Mutating a nanobody against an L,D-transpeptidase-like protein

The target was an L,D-transpeptidase-like protein from Pseudomonadota. Its binding site spanned strands, neighboring loops and a helix, and presented a mixture of aromatic and charged side chains. All structures and effects on binding described here were computed, and none has been tested by experiment.

Target sequence: MLAVLLAACSPLQSSSTRTPTIVDAPVSPGRADAILVEKGQRRLSLLQGGRVLKSYKVSLGRNPVGDKLEEGDGRTPEGDYFIDWRKPNSAYYKALHVSYPHRSDYYDAREAGRSPGGAIMIHGLPNKRPNATWMRNIDWTEGCIAVTNTEMDEIWRSVRDGTPIRIVP

Starting nanobody sequence: EVQLVESGGGLVQPGGSLRLSCAASGFTSDDYHDSWVRQAPGKGLEWIGRIGDDGDTAYNPSLKSLVTISRDNSKNTLYLQMNSLRAEDTATYYCARIDEDNETGTYIWGQGTTVTVSS

Modelled complex:
């Protein structure tokens, strides 16, 4: 119904920046053991043992400030989640599912007769626009975390189902 | 209306085994991804593993040797087999389901069943 779409969002930013440095050490053929998403920095980092393996610029939901509260609000959730499922053939190339909502939010919404929303993913670009580089500069999703298709392939290979993901302001 | 109901929790001695069940009802699609998650007292949620619509499983690496997830589609029931239980496995255990055919990918939670491991 409201496949409301892309909203331009200027990155407004905090003066406090912690940019992790990629450690220049031999990389074993391994996998990320955690994901950190810093919404204010528009940055997704793959971690191993607390060390940043690689970071990516991301697009967020069209209303990127604040934690997601309900379906349709265009917000990207904040908190601690898991990558619990994945879709190899997505309308957005490939997708890793974030375990939003938290159990407590699900039950609170159910008892109130409301929807907390769902379908929060890390994904690529729309299949009809696989090279739309301008989309990298705006927050165009309904709450998902978007990267380019090449970046999505890297994330896909590095992240197993069950990997924790932390999403912070 | 869709529903997941966990059962099979209770008191078990250290070293014992327990099989939890999760009965699903009201779902109209057959494309599900089902998960088990637990919460120990005073701790956050810990993902145990999942089983996909094709029966493929994935597990939390720290629990992989201790648990097995299965599903009986004829009974629409998800199972969690736990072995060699220890006191730190005391938790409330939840099942959760994602319906792949729903473009929203909405997560449906059960209400939980409590397992206590105590001598």
């Amino acid at each position: 119904m409201l496949a409301v779409l892309l909203a331009a969002c200027s990155p407004l930013q905090s003066s406090s920046t912690r940019t992790p440095t990629i450690v220049d050490a031999p990389v074993s053929p391994g996998r990320a053991d955690a994901i950190l998403v810093e919404k204010g920095q528009r940055r997704l980092s793959l971690l191993q043992g607390g060390r940043v393996l690689k970071s990516y610029k991301v697009s967020l939901g069209r209303n990127p400030v604040g934690d997601k509260l309900e379906e349709g609000d265009g917000r990207t959730p904040e908190g601690d989640y898991f990558i619990d499922w994945r879709k190899p053939n997505s309308a957005y190339y490939k997708a890793l599912h974030v375990s939003y909502p938290h159990r407590s939010d699900y039950y609170d919404a159910r008892e109130a007769g409301r929807s907390p929303g769902g379908a929060i993913m890390i994904h690529g670009l729309p299949n009809k626009r696989p090279n739309a580089t301008w989309m990298r500069n705006i927050d165009w999703t309904e709450g998902c975390i978007a990267v380019t298709n090449t970046e999505m392939d890297e994330i896909w290979r590095s992240v197993r189902d069950g990997t924790p993901i932390r999403i912070v302001p | 209306e869709v529903q997941l109901v966990e059962s099979g929790g209770g008191l078990v001695q250290p070293g014992g085994s327990l099989r939890l069940s999760c009965a699903a009802s009201g779902f109209t699609s057959d494309d599900y991804h089902d998960s088990w998650v637990r919460q120990a007292p005073g701790k956050g949620l810990e993902w145990i593993g999942r089983i996909g619509d094709d029966g493929d499983t994935a597990y939390n690496p720290s629990l992989k040797s201790l648990v097995t997830i299965s599903r009986d589609n004829s009974k629409n029931t998800l199972y969690l087999q736990m072995n060699s239980l220890r006191a730190e496995d005391t938790a409330t255990y939840y099942c959760a389901r994602i319906d792949e055919d729903n473009e929203t990918g909405t997560y449906i939670w059960g209400q939980g069943t409590t397992v206590t491991v105590s001598s």

Residues are numbered sequentially along each chain, without an antibody numbering scheme. In the starting model, the nanobody's binding loops (CDRs) placed His33 and Glu100 against target Trp85, Ile98 against target His97, and Tyr107 against target Asp84, Ser99 and Pro101. Its framework also took part, with Trp47 on target Phe82 and Trp109 along the helix. Each variant was made from, and compared with, the best design so far, called the parent sequence.

The first variant, R50A with E100W, ranked about the same as the starting sequence and was not kept. In CDR3, Trp100 retained the contact with target Trp85 and reached target Lys87 and Met121. In CDR2, removing Arg50 eliminated a salt bridge to target Asp161, so the added packing may have offset the lost charge pair.

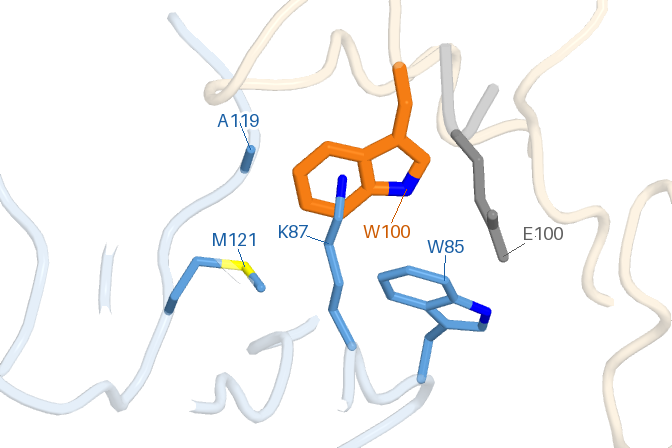
E100W is shown near target Trp85, Lys87, Ala119 and Met121, with the old side chain gray, the new one orange and target residues blue. Each close-up shows one of several predicted models, with close polar atoms joined by dashes; the text goes by what most predictions agree on, which may be fewer bonds.

With H33V and E100T, predicted affinity was much higher, and this variant became the parent sequence. Val33 in CDR1 and Thr100 both lay against target Trp85, although the histidine's hydrogen bond to it was gone. Binder Glu103 gained a salt bridge to target Lys87, and binder Tyr107 reached target His97. The compact, branched side chains may have fitted better around the indole ring, but neither mutation could be credited alone.

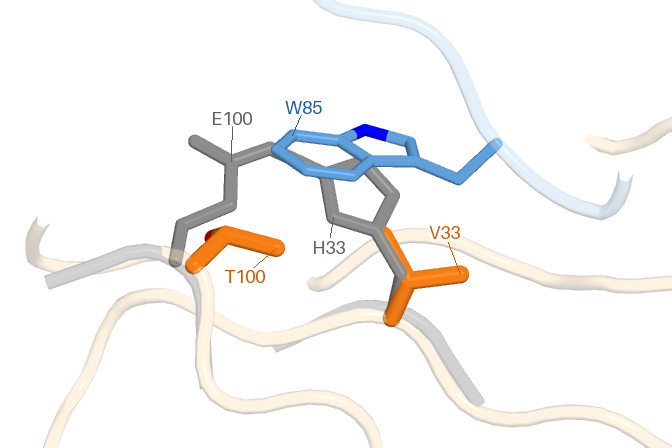
H33V and E100T are shown beside target Trp85.

Combining A58R with T100F gave a variant that ranked far worse. Binder position 58, in CDR2, had no stable target contact before or after. Phe100 still met target Trp85, but binder Glu103 no longer packed against target Lys87. With other contacts gained elsewhere, these changes did not readily explain so large a drop.

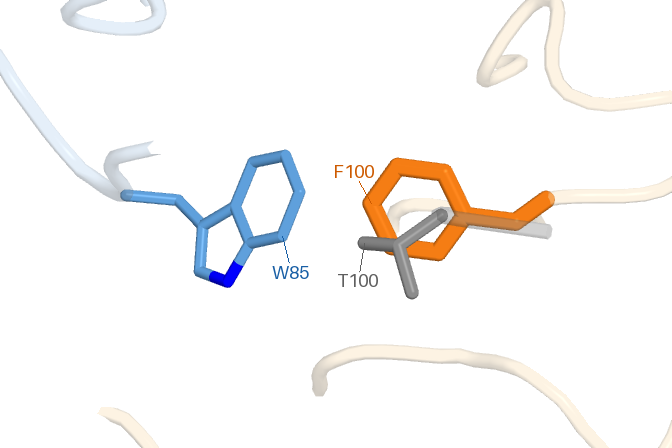
T100F is shown beside target Trp85.

The V33T and T100E variant was predicted to bind much more weakly. It could not be placed reliably on the target, so its contacts were unknown. Both original side chains had rested on target Trp85, and adding a hydroxyl and a negative charge plausibly made that patch more costly to bury.

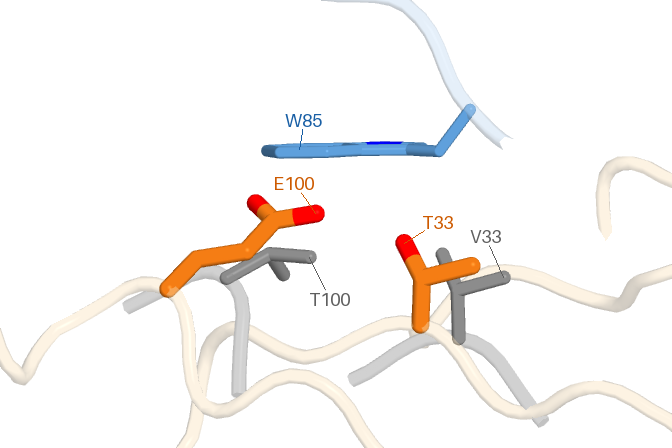
V33T and T100E are shown with target Trp85.

T100Q together with T104S also ranked far worse. Gln100 remained against target Trp85, while binder position 104 went from grazing target Gly118 and Ala119 to grazing only the latter. A flexible glutamine may cost more to hold in place than threonine, although the contacts themselves showed little difference.

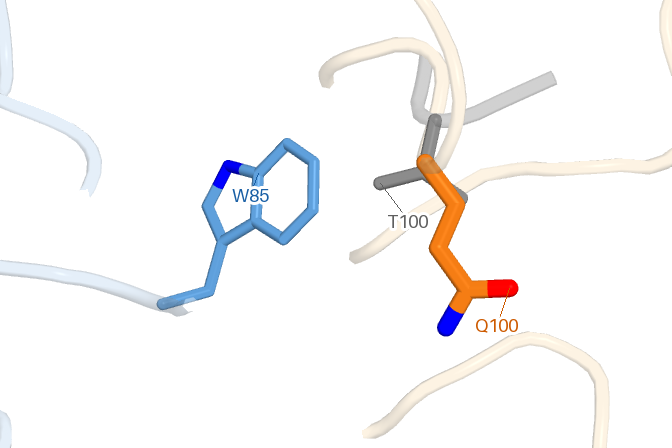
T100Q is shown next to target Trp85.

The CDR3 mutations Y107H and I108T lowered predicted affinity. Binder Tyr107 had hydrogen bonded to target Asp84 and lain against His97, Ser99 and Pro101. The shorter histidine kept the last two contacts and bonded to the backbone of target Tyr100, but lost Asp84 and His97. Thr108 still met target Tyr106, offering it less nonpolar surface than isoleucine. Either change could have contributed.

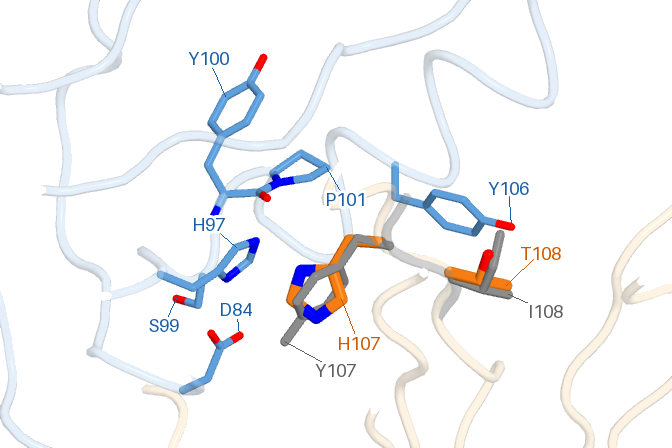
Y107H and I108T are shown among target Asp84, His97, Ser99, Tyr100, Pro101 and Tyr106.

T104W with Y107Q left predicted affinity essentially unchanged, and the parent sequence was retained. Gln107 only brushed the target residues that the tyrosine had engaged. Trp104, however, reached target Met121, whereas threonine had merely skimmed the nearby loop. Aromatic packing gained at one position may have compensated for its loss at the other.

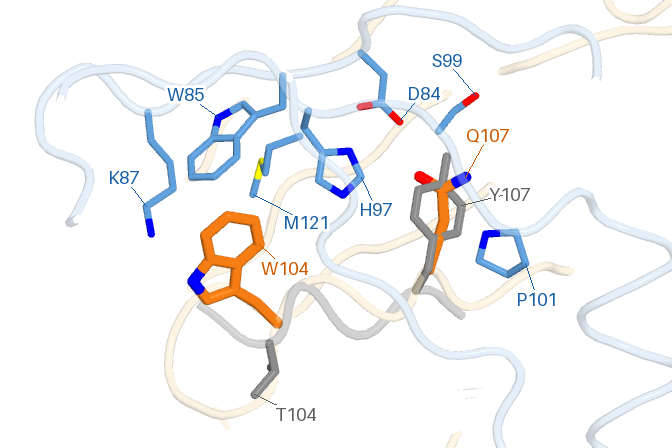
T104W and Y107Q are shown with target Asp84, Trp85, Lys87, His97, Ser99, Pro101 and Met121.

The variant carrying S29F and I98S was predicted to bind much more tightly and became the parent sequence. Where Ile98 had contacted target His97, Ser98 lay against target Trp85 and hydrogen bonded to it. Binder Arg50 gained a hydrogen bond to the backbone of target Asp84, while binder Glu103 lost its hold on target Lys87. A small polar residue may have let CDR3 settle better beside the indole. Binder position 29 had no persistent target contact in either form, although an indirect contribution from phenylalanine could not be excluded.

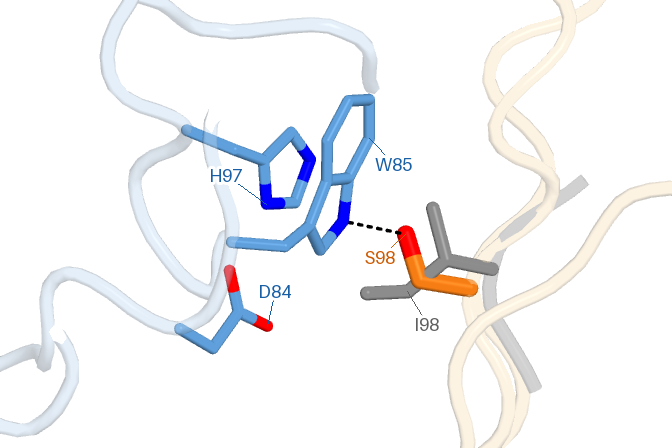
I98S is shown near target Asp84, Trp85 and His97.

When G105Y was paired with Y107Q, predicted affinity was much lower. Binder Gly105 had lightly touched target Gly118 and Ala119, but its replacement found no lasting contact. Gln107 hydrogen bonded to the backbone of target Ser99 and Pro101, yet gave up the tyrosine's packing against target His97, Ser99 and Tyr100. Unlike the earlier Trp104, binder Tyr105 apparently supplied nothing to offset the missing ring.

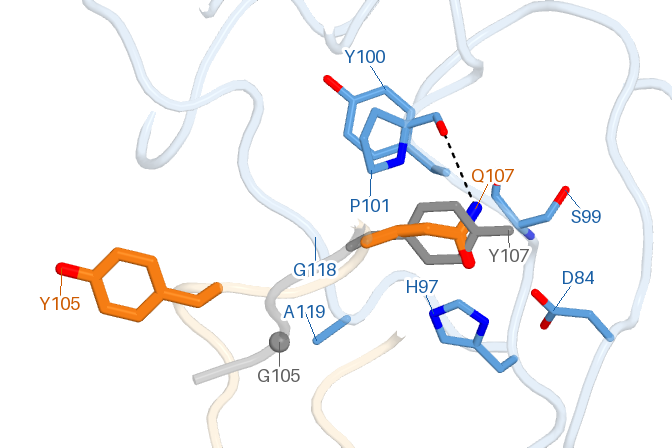
G105Y and Y107Q are shown with target His97, Ser99, Tyr100, Pro101, Gly118 and Ala119.

S98R with I108P ranked far worse than the parent sequence. Arg98 lost the serine's hydrogen bond and only grazed target Trp85, while Pro108 stayed against target Tyr106. The nanobody shifted, separating its Tyr107 from target His97 and Ser99 and breaking the backbone hydrogen bond from its Gly110 to target Tyr107. The bulk of arginine, the restricted backbone of proline or both could have displaced it.

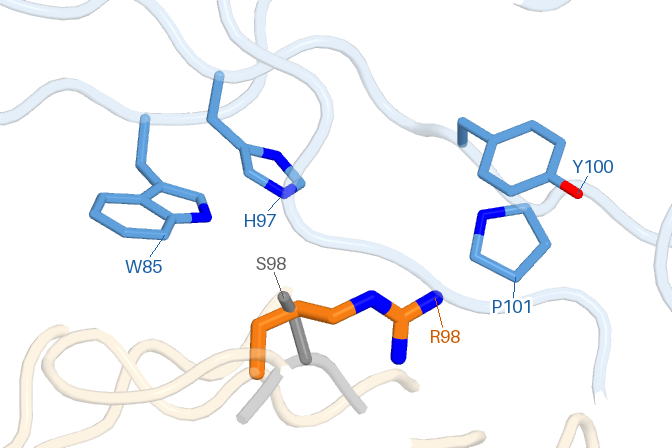
S98R is shown among target Trp85, His97, Tyr100 and Pro101.

Paired instead with Y107A, S98R again gave much lower predicted affinity. This time Arg98 formed a salt bridge to target Asp84 and hydrogen bonds to target His97 and the Tyr100 backbone, though it lacked the serine's bond to target Trp85. Ala107 retained only the contact with target Pro101. The new polar interactions, which require shedding bound water, seemingly could not repay what serine and tyrosine had provided.

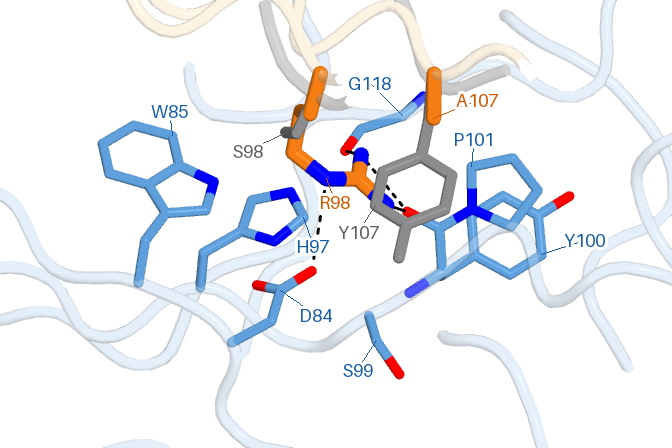
S98R and Y107A are shown with target Asp84, Trp85, His97, Ser99, Tyr100 and Pro101.

The A58I and T100V variant was predicted to bind much more weakly. Ile58, like alanine, scarcely reached target Asp161. Val100 kept the contact with target Trp85 and added a hydrogen bond from its backbone to target Lys87. These contacts did not account for the loss, and the effect of removing the threonine hydroxyl could not be separated from that of enlarging binder position 58.

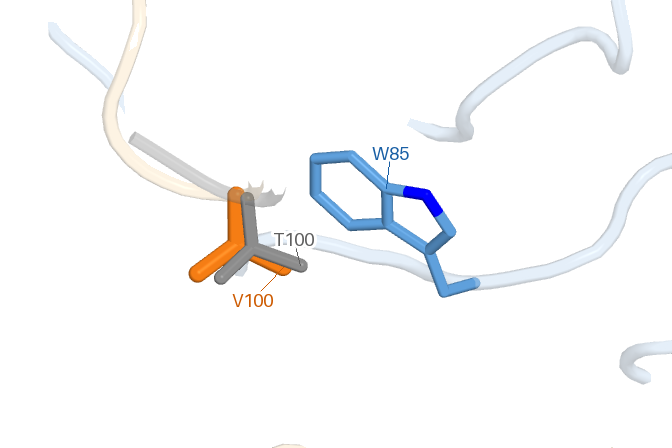
T100V is shown beside target Trp85.

With V33L and Y107V, the nanobody ranked worse. Leu33 still lay against target Trp85, but the hydrogen bond from binder Ser98 moved from that residue to target Asp84, and binder Arg50 lost its bond to the Asp84 backbone. Val107 touched target Ser99 and Tyr100 but missed His97 and Pro101. Leucine may have disturbed the fit around the indole while valine covered too little of the adjacent surface.

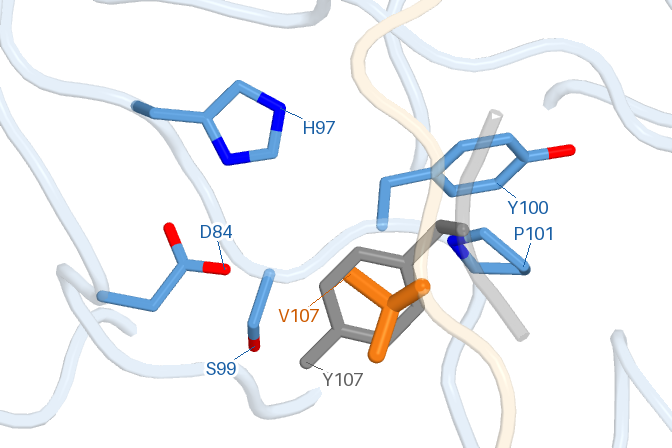
Y107V is shown near target Asp84, His97, Ser99, Tyr100 and Pro101.

T100W and G105N made no appreciable difference to predicted affinity and were not carried forward. Trp100 contacted target Lys87 as well as Trp85, and Asn105 hydrogen bonded to target Glu71 and, backbone to backbone, to target Gly118. Binder Arg50 lost its bond to target Asp84. A large residue could thus be accommodated at binder position 100, at least in this pairing, but the extra contacts brought no net benefit.

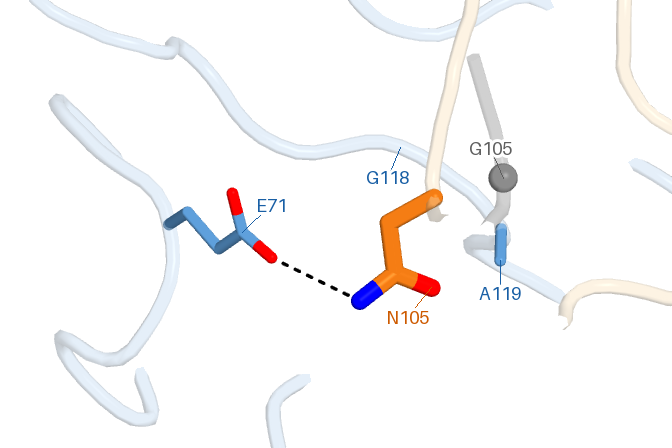
G105N is shown with target Glu71, Gly118 and Ala119.

The T57H and Y107W variant ranked about level with the parent sequence, which stayed in place. Binder position 57 made no stable target contact in either form. Trp107 lay against target Asp84 and Ser99 and hydrogen bonded to Asp84 and the backbone of target Tyr100, while binder Ser98 lost its packing against target Trp85. Another large aromatic residue therefore seemed able to stand in for tyrosine.

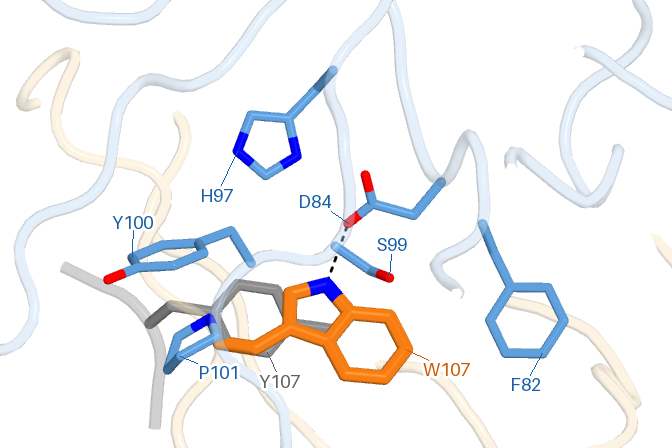
Y107W is shown among target Phe82, Asp84, His97, Ser99, Tyr100 and Pro101.

Introducing N102V and G105L lowered predicted affinity. Binder position 102 remained at the fringe of the interface, whereas Leu105 packed against target Glu71, Gly118 and Ala119. The added contact did not explain the decline, although leucine may have restricted the loop or covered polar target groups without bonding to them.

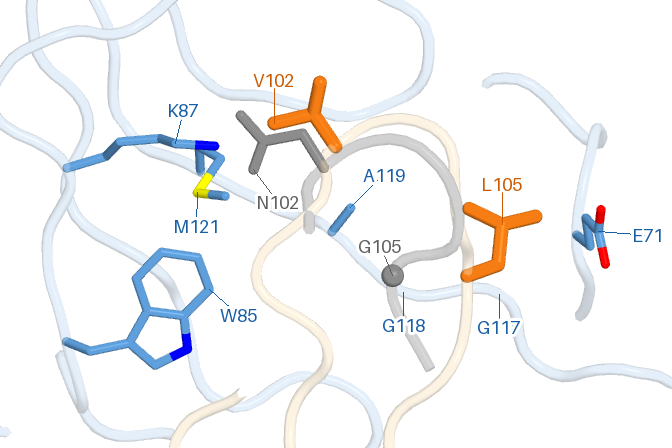
N102V and G105L are shown with target Glu71, Trp85, Lys87, Gly118, Ala119 and Met121.

D56Q combined with Y107S was predicted to bind much more weakly. Neither residue at binder position 56 engaged the target consistently. Of the tyrosine's partners, Ser107 kept only target Pro101, and the hydrogen bonds from binder Arg50 to target Asp84 and from binder Ser98 to target Trp85 disappeared. This suggested that the ring also helped to position neighboring parts of the interface.

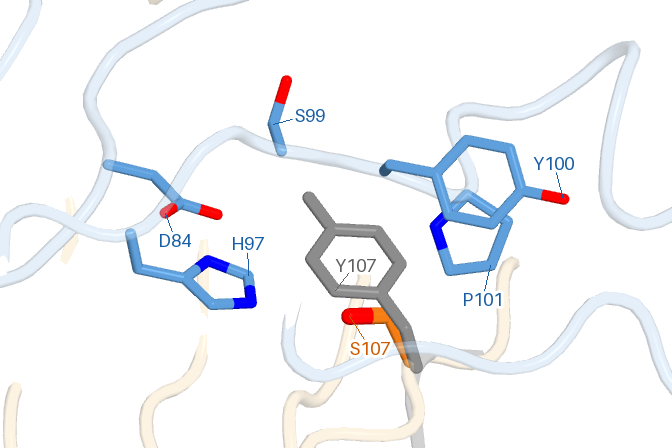
Y107S is shown near target Asp84, His97, Ser99, Tyr100 and Pro101.

The variant with V33I and G105T ranked worse. Ile33 preserved the contact with target Trp85, and Thr105 rested against target Gly118 and Ala119, which glycine had only brushed. The contacts offered no clear cause. Extra bulk beside the indole or a branched residue in place of a flexible glycine might have strained the fit.

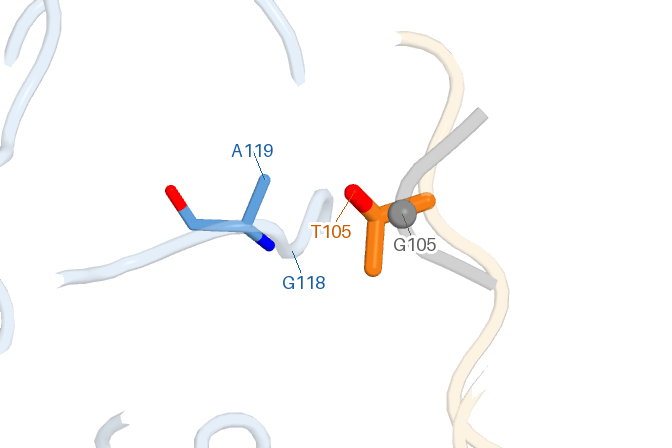
G105T is shown beside target Gly118 and Ala119.

The best design overall carried S29F, H33V, I98S and E100T. It ranked far better than the starting nanobody, and its interface was modeled with confidence.

Final nanobody sequence: EVQLVESGGGLVQPGGSLRLSCAASGFTFDDYVDSWVRQAPGKGLEWIGRIGDDGDTAYNPSLKSLVTISRDNSKNTLYLQMNSLRAEDTATYYCARSDTDNETGTYIWGQGTTVTVSS

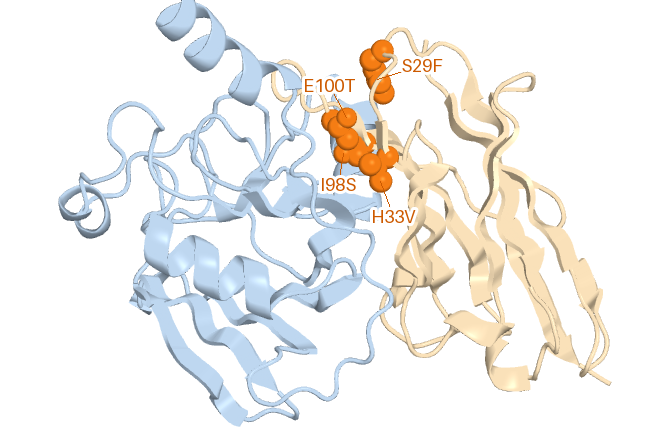
The whole final complex is shown with the target pale blue, the nanobody pale orange and the side chains that differ from the start as orange spheres.

For this target, the predictions favored a binder that surrounded target Trp85 with compact side chains: valine at 33, a hydrogen-bonding serine at 98 and threonine at 100, where tryptophan was also tolerated alongside G105N. They favored a large aromatic residue at binder position 107, with tyrosine covering target His97 and Ser99 through Pro101, and the retention of binder Ile108 against target Tyr106. Unchanged residues carried much of the remaining interface. Binder Leu45 and Trp47 covered target Phe82, binder Arg50 paired with target Asp161, and binder Tyr94 and Trp109 lay against the helix, where the backbone of binder residues 109 to 111 hydrogen bonded to target Tyr107.

Because mutations came in pairs, the preferences at single positions remained inferences. Within that limit, the predictions argued against arginine at binder position 98, glutamate or glutamine at 100, larger residues at 33, and smaller residues at 107 without compensating packing. They also favored keeping binder Gly105 over tyrosine, leucine or threonine, and gave no reason to trade a close fit around target Trp85 for more contacts at the edge of the site.